Side-chain swaps in a nanobody against an Imm33 domain protein

The target, a bacterial protein containing an Imm33 immunity protein domain: MAKKIFKLSADEIVSFVPGYGGCIASDRITVDGAPVGYMYRDAPFRPEDSGWCFLAGDEDEAYMADETKHEVYDVNTIANYDPDIVPFLDAEEGSHFARDEDGIFQPVEEDDEEEGDD

The starting nanobody (VHH): QVQLQESGGGLVQPGGSLRLSCAASGSISRILSVGWYRQTPGNQRELVATIRVAGLTAYADSLKGRFTISRENAENTVYLQMNSLKPEDTAIYYCKYSTILSLFSVADYWGQGTQVTVSS

In silico complex, binder last:
Amino acid sequence: MAKKIFKLSADEIVSFVPGYGGCIASDRITVDGAPVGYMYRDAPFRPEDSGWCFLAGDEDEAYMADETKHEVYDVNTIANYDPDIVPFLDAEEGSHFARDEDGIFQPVEEDDEEEGDD
Amino acid sequence: QVQLQESGGGLVQPGGSLRLSCAASGSISRILSVGWYRQTPGNQRELVATIRVAGLTAYADSLKGRFTISRENAENTVYLQMNSLKPEDTAIYYCKYSTILSLFSVADYWGQGTQVTVSS
């Protein structure tokens, strides 16, 4: 059984933004302590699924595909790791954000939303 | 450039099974999600199943374990195993890959669709 040592203990997680539901986050954030560098919201299937995914932004394809390098968390937990995500949590499904060189989250546009086949 | 090719659709009796495939040609990396959507005439596309980052899967509640999404990383191919098919599953099925091109550019790639028809 793989055992991870998280940067924040359960005692360090406070109720900051409860009620958003579950999300996926990279171990780069919760284990290695990197800030969130890329975040995006997929369509949730149910109320307990926020649709959010949080990445450091430096994960290569092998890391991103490795299920052992990620976990499901409450969104509140990831907000404790990086409070800068909080203003974006109500963004609509399909939203993507990345930090620029000044550390500010900026929208990322989907280039193929032009409705080509519709 | 990336092109997606769906296959495996067709006509099947109620209670039958089909396995859809979606093969990606070209170089795809940094995949945020892959998934299957379906669309009936006069309606919007609806999500069927996704594989999110790390291989974690999610399904629309209406499927109740009848469909299974899977992914073969070596060939960059995603599958949808559809069991216990019902007439209401009749639709055009589309695959979608969502990928990072750069930190400020993301691309969605859609297949052309494959028809699934469940008829008694």

The site combined acidic loops with exposed hydrophobic side chains. At the start, the binder's CDR1 lay against target Tyr38, Tyr40 and Glu61, CDR2 against Ile24, Phe45, Asp49 and His70, and CDR3 along His96 to Asp100 and Val108 to Asp111. Numbering runs sequentially along each chain, without an antibody scheme.

All structures and binding effects here came from computation rather than measurement. Each round swapped binder residues in the template, meaning the best design up to that point.

Round 1. Against the template, p.Leu103Ile/p.Asp108Arg likely tied on binding. In CDR3, Arg108 replaced a like-charge encounter with target Glu110 by a salt bridge, while position 103 stayed peripheral and binder Phe104 lost its packing on target Ala98. Better charge pairing brought no net gain in this combination, and the template was unchanged.

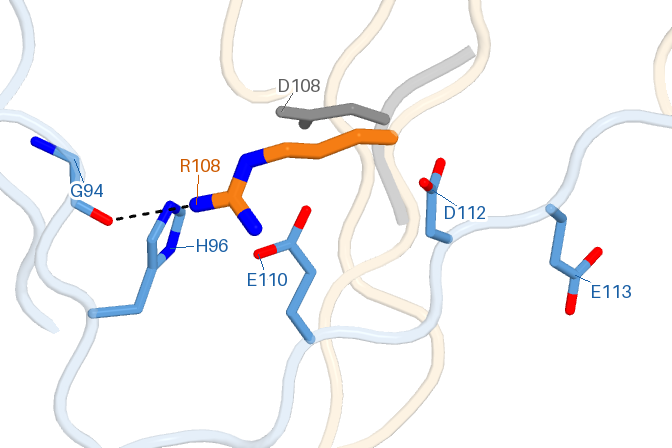
The p.Asp108Arg swap near target His96, Glu110 and Asp112, with the old side chain gray, the new one orange and target residues blue. These views use one predicted model apiece and draw its polar contacts as dashes; only those that persist from model to model count as bonds in the text.

Round 2. For p.Tyr109Phe, the prediction was no effect on binding. Neither ring made a steady target contact from this CDR3 position, so the lost hydroxyl probably had little to contribute.

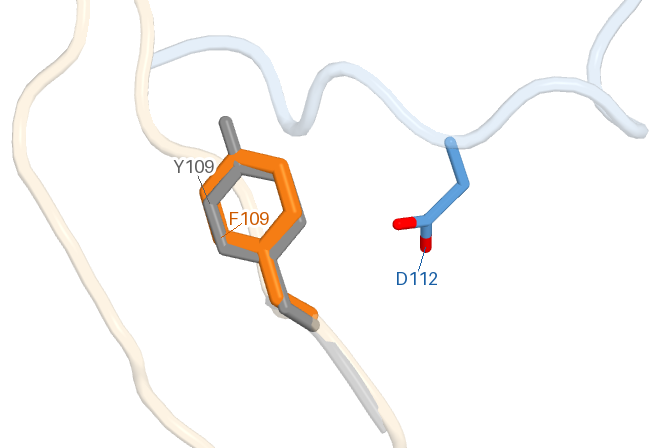
The p.Tyr109Phe swap with target Asp112.

Round 3. It seemed from the model that p.Ala54Gly was favorable to binding. Ala54 in CDR2 had packed on target His70, whereas Gly54 hydrogen-bonded through its backbone to the backbones of target Met64 and Glu67. Binder Arg52 also gained a salt bridge to target Asp42 and packing on Cys53, and binder Thr50 reached target Phe45. Removing the methyl group may have let the loop settle closer. This design became the template.

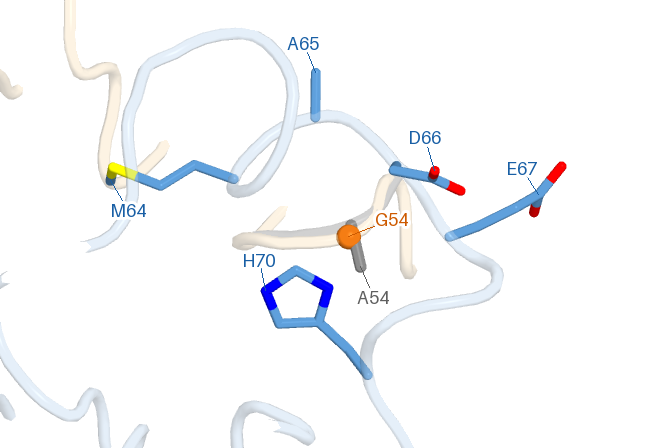
The p.Ala54Gly swap beside target Met64, Glu67 and His70.

Round 4. If tested, p.Ile31His/p.Arg52Phe was expected to come out behind the template. In CDR1, His31 packed on and hydrogen-bonded to target Glu61, previously held by the Ile31 backbone. In CDR2, Phe52 packed on target Ile24 and Phe45 but could not replace the arginine's salt bridges to Asp42 and Asp49. Losing that charge was a plausible cause, although the paired swaps left the blame uncertain.

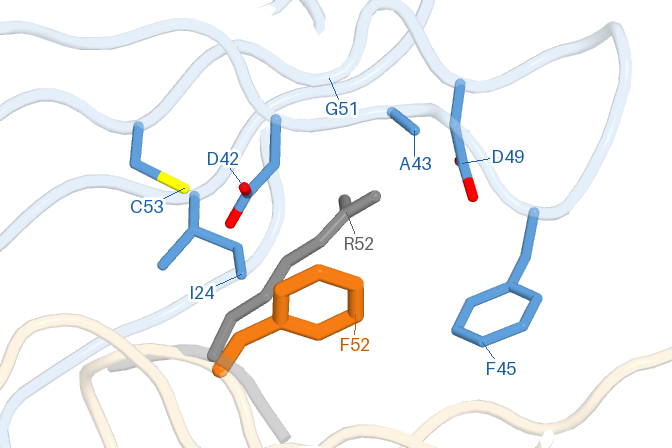
The p.Arg52Phe swap among target Ile24, Asp42, Phe45 and Asp49.

Round 5. Predicted affinity after p.Gly54Trp stood far below that of the template. The indole packed widely, including on target Leu55, Tyr63, Met64 and His70, but the glycine's backbone pairing with Glu67 disappeared. Binder Ile31, Thr50 and Val53 lost contacts too, suggesting that making room for the ring disturbed the surrounding interface.

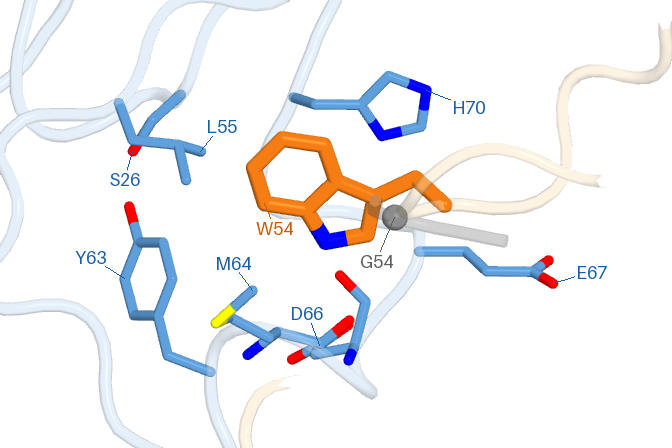
The p.Gly54Trp swap among target Leu55, Tyr63, Met64 and His70.

Round 6. Against the template, p.Arg52Ser/p.Gly54Leu likely lost heavily on binding. The model could not place this nanobody reliably, so there were no new contacts to interpret. The swaps removed the charge that had paired with target Asp42 and Asp49 and added bulk beside Met64, and either could have mattered.

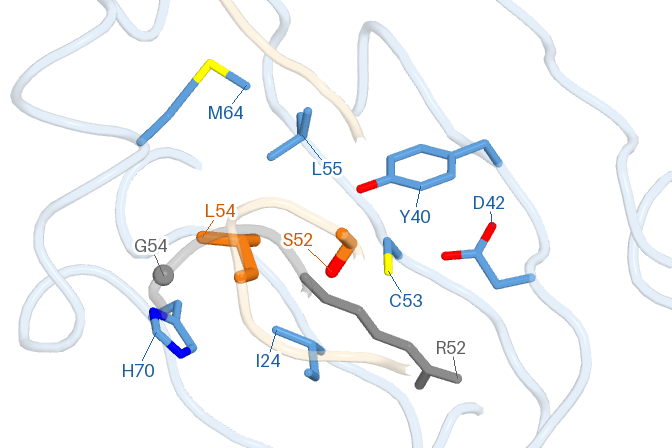
The p.Arg52Ser/p.Gly54Leu swaps with target Ile24, Asp42, Met64 and His70.

Round 7. The computed effect of p.Ser105Ala on binding was negligible. Ser105 in CDR3 had only grazed target Val108, Glu109 and Asp111, and alanine still brushed Val108 and Glu109. The hydroxyl appeared dispensable.

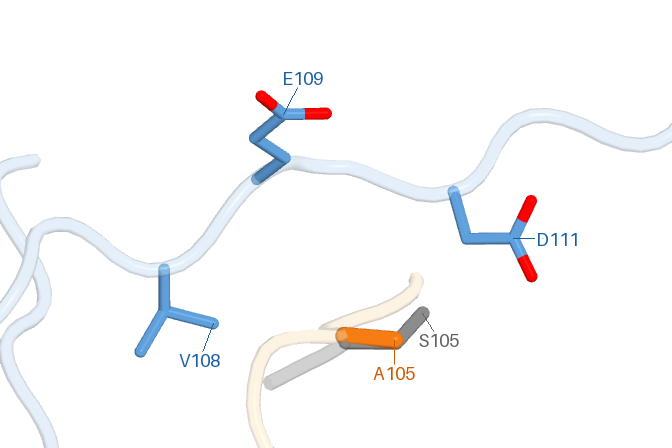
The p.Ser105Ala swap near target Val108, Glu109 and Asp111.

Round 8. Placed alone in the template, p.Gly54Leu seemed strongly unfavorable to predicted binding. Again no dependable pose emerged, even with binder Arg52 intact, so leucine was enough to produce a loss like that of round 6. With glycine ahead of alanine, and leucine and tryptophan far behind, the close approach to target Met64 and Glu67 apparently left little room for a side chain.

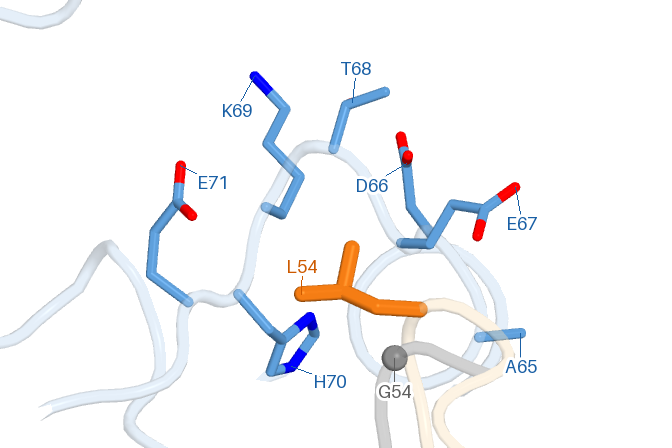
The p.Gly54Leu variant laid onto the earlier design's pose, beside target Asp66, Glu67 and His70.

Round 9. In a test, p.Ile31Val/p.Leu101Ile was expected to finish level with the template. Val31 lost the backbone hydrogen bond to target Glu61 and only skimmed Met64, while Ile101 in CDR3 loosened the leucine's packing on target Asp111. The contacts did not explain why these losses cost so little.

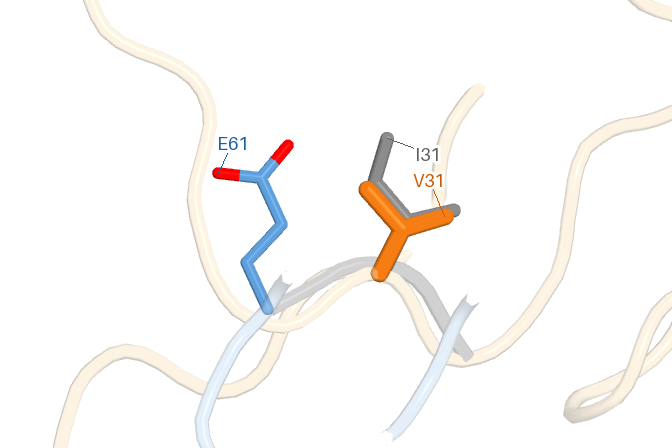
The p.Ile31Val swap beside target Glu61.

Round 10. Modelled affinity after p.Leu103Glu stood level with that of the template. Like leucine, glutamate made only glancing contact with target Ala98, Arg99 and Val108, and it formed no salt bridge to Arg99. Tolerance of so different a side chain suggested a largely solvent-exposed position.

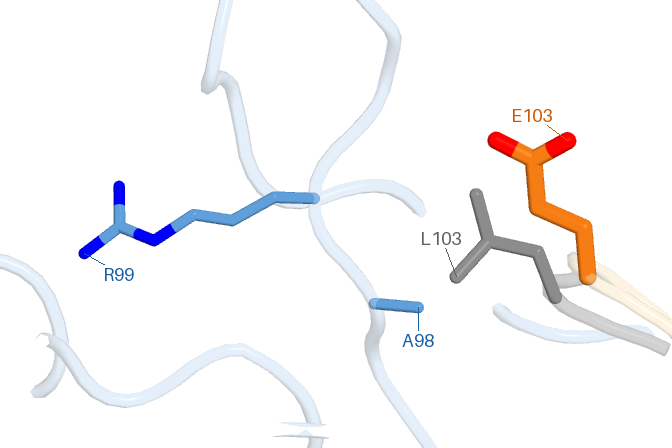
The p.Leu103Glu swap near target Ala98 and Arg99.

Round 11. Against the template, p.Leu32Gln likely lost on binding. Leu32 in CDR1 had packed on target Tyr38 and Tyr40, with its backbone hydrogen-bonded to Tyr40. Glutamine still packed on Tyr40 and made hydrogen bonds to Tyr38 and His96, but the Tyr38 packing and the backbone bond vanished, as did backbone bonds from binder Arg30 and Ile31 to target Glu61. The aromatic patch seemed to prefer a hydrophobic partner, perhaps because a polar amide is costly to bury.

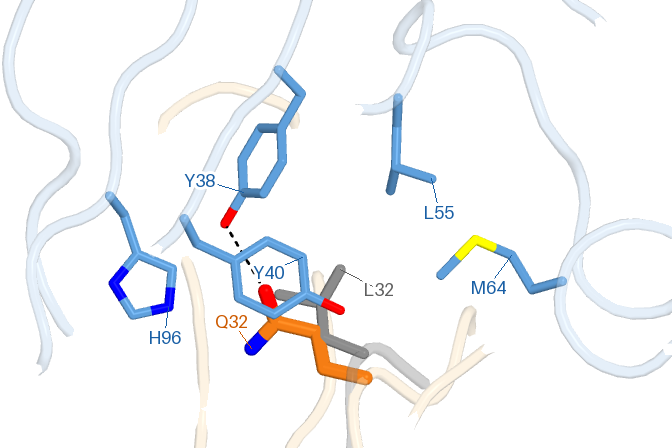
The p.Leu32Gln swap among target Tyr38, Tyr40 and His96.

Round 12. For p.Val106Thr, the model indicated no real change in binding. Threonine gave up the valine's packing on target Val108 and Glu110 but retained His96 and the backbone hydrogen bonds to Glu109 and Asp111. This part of CDR3 probably relied on main-chain pairing, which both beta-branched residues could support.

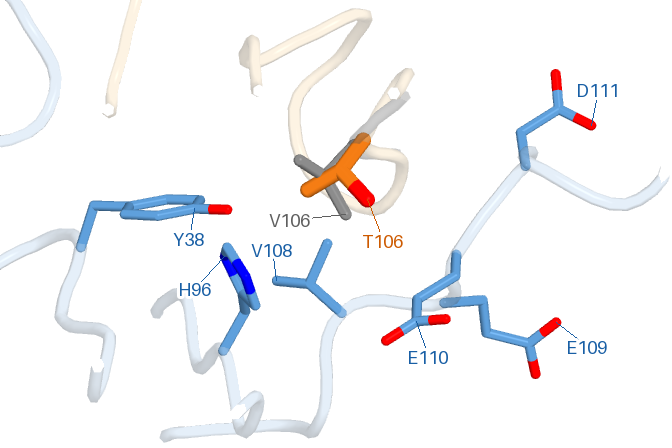
The p.Val106Thr swap beside target His96, Val108, Glu109 and Asp111.

Round 13. It seemed that p.Ser33Asn, when modelled in the template, was favorable to binding. Ser33 in CDR1 had hardly reached target Asp42, whereas the longer asparagine hydrogen-bonded to it. Binder Val53 gained packing on target Ile24, while binder Arg52 lost contact with target Cys53. An amide donor within reach of the carboxylate plausibly explained the gain, and this design became the template.

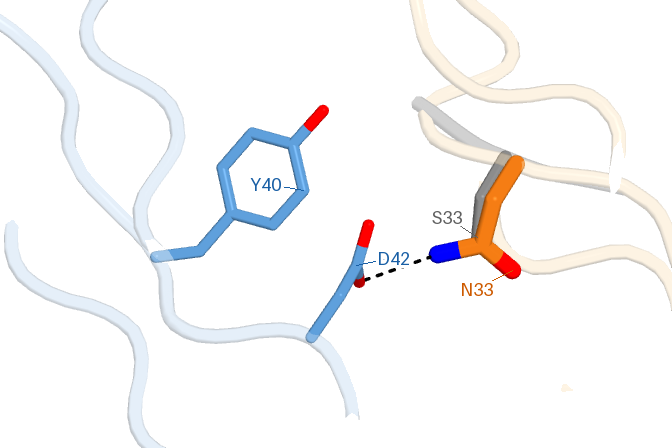
The p.Ser33Asn swap near target Tyr40 and Asp42.

Round 14. If tested, p.Asn33Ile was expected to fall behind the template. Isoleucine packed on target Tyr40 and Asp42, but the hydrogen bond was gone, along with binder Val53's packing on target Ile24. Covering a carboxylate without offering it a donor was probably a poor exchange.

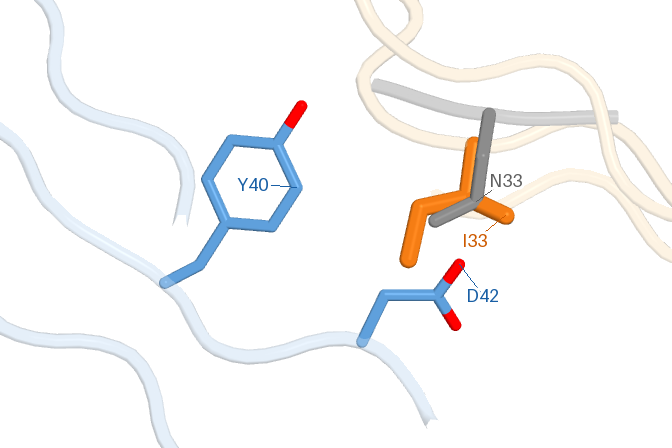
The p.Asn33Ile swap near target Tyr40 and Asp42.

Round 15. Computed affinity after p.Val53Tyr/p.Phe104Asn stood below that of the template. In CDR2, Tyr53 kept the valine's packing partners, added target Tyr40 and Leu55, and hydrogen-bonded to the backbones of Ile24 and Phe54. In CDR3, Asn104 retained the backbone bond to target Glu109 but lost the phenyl ring's packing on Ala98, Arg99 and Asp100. That loss, crowding by the tyrosine, or both might have been responsible.

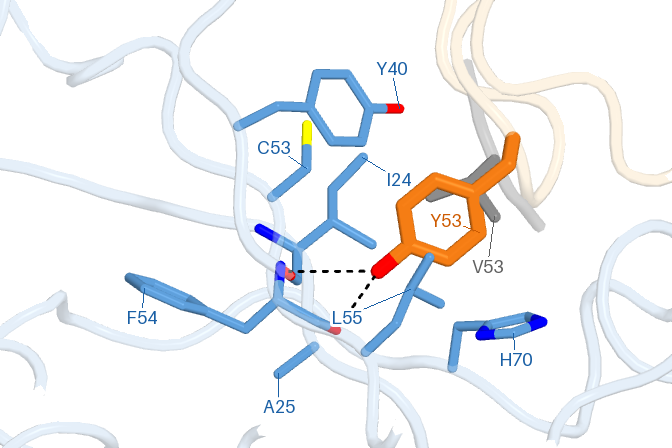
The p.Val53Tyr swap among target Ile24, Tyr40, Phe54 and Leu55.

Round 16. Against the template, p.Arg52Tyr likely lost on binding. Tyrosine still packed on target Ile24, but the salt bridges to Asp42 and Asp49 disappeared, and binder Val53 slipped off Ile24. This single swap supported what round 4 had suggested: an aromatic ring was a poor substitute for a positive charge between these aspartates.

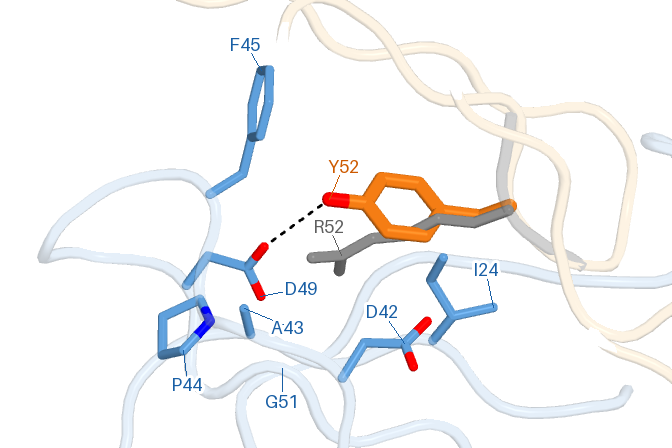
The p.Arg52Tyr swap among target Ile24, Asp42 and Asp49.

Round 17. The predicted effect of p.Ala58Trp/p.Ser105His on binding was neutral. Trp58 in CDR2 extended the alanine's packing on target Phe45 to Arg46, His105 remained marginal, and binder Leu101 lost its packing on target Asp111. Position 58 evidently had room for bulk, but the pair earned no place in the template.

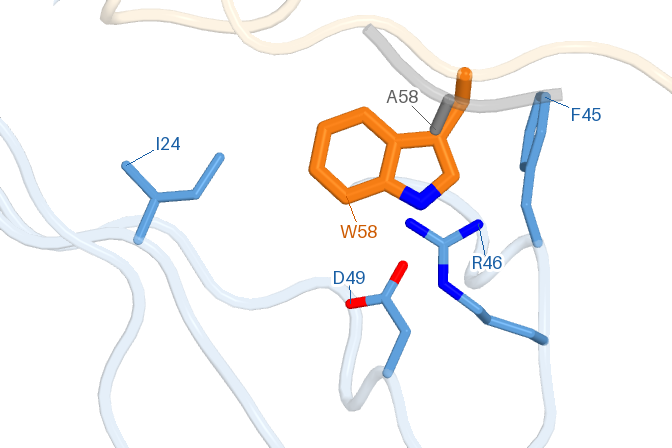
The p.Ala58Trp swap beside target Phe45 and Arg46.

Round 18. In the template, p.Ile31Thr/p.Leu56Ile seemed favorable to computed binding. Thr31 kept the backbone hydrogen bond to target Glu61 and replaced the isoleucine's packing with a side-chain hydrogen bond. Ile56 in CDR2 packed on target Ile24 as leucine had. Binder Arg30 gained packing on target Asp60 but lost its backbone bond to Glu61, and binder Val53 left target Cys53. The new hydroxyl was an appealing explanation, but neither swap was tried alone, and both entered the template.

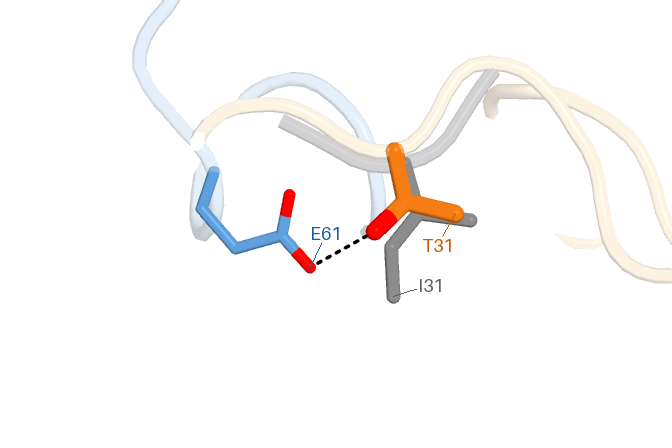
The p.Ile31Thr swap beside target Glu61.

Round 19. In a test, p.Asn33Lys was expected to trail the template. Lysine replaced the asparagine's hydrogen bond with a salt bridge to target Asp42, but binder Arg52 lost its own bridge to that residue and its bond to the Gly51 backbone. Binder Ala60 also came away from target Phe45. The cations may have competed for one carboxylate, which neutral asparagine had been able to share.

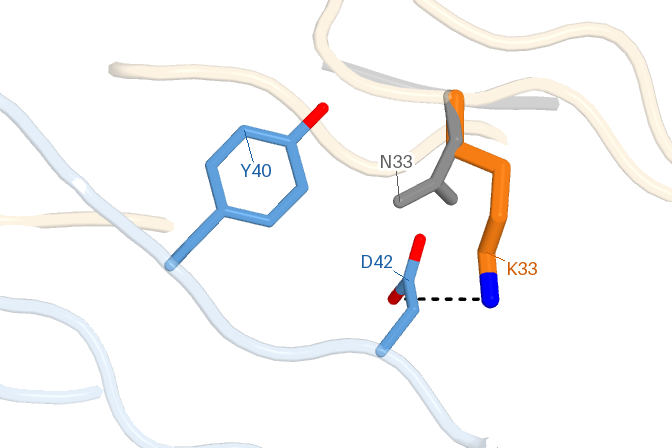
The p.Asn33Lys swap near target Tyr40 and Asp42.

The best design overall was the template from round 18, carrying p.Ile31Thr/p.Ser33Asn/p.Ala54Gly/p.Leu56Ile. Its predicted binding was far better than that of the start, and its interface was modelled with confidence.

Its sequence: QVQLQESGGGLVQPGGSLRLSCAASGSISRTLNVGWYRQTPGNQRELVATIRVGGITAYADSLKGRFTISRENAENTVYLQMNSLKPEDTAIYYCKYSTILSLFSVADYWGQGTQVTVSS

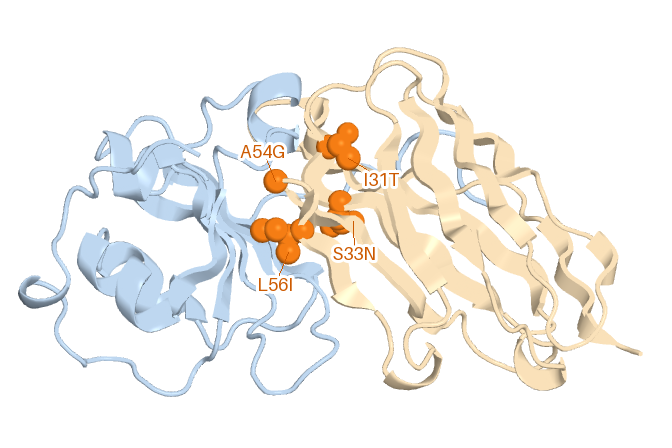
The whole final complex, with the target pale blue, the binder pale orange and side chains that differ from the start as orange spheres.

For this target, the predictions favored glycine at binder position 54, close against the backbone of target Met64, and arginine at 52, bridging target Asp42 and Asp49. In CDR1 they favored hydrophobic leucine at 32 against target Tyr38 and Tyr40, and a neutral amide at 33 that reached Asp42. Threonine at 31, facing target Glu61, and isoleucine at 56, on Ile24, were favored as a pair. Valine at 53 and phenylalanine at 104 were best kept, though they were only changed together.

CDR3 paired its backbone with target Glu109 and Asp111, and the swaps tried at binder positions 101, 103, 105, 106, 108 and 109 made little predicted difference. The models argued most strongly against bulk at 54, and also against an aromatic at 52, glutamine at 32, and isoleucine or lysine at 33. Even on this acidic surface, they favored added contacts only where the neighboring interactions largely survived.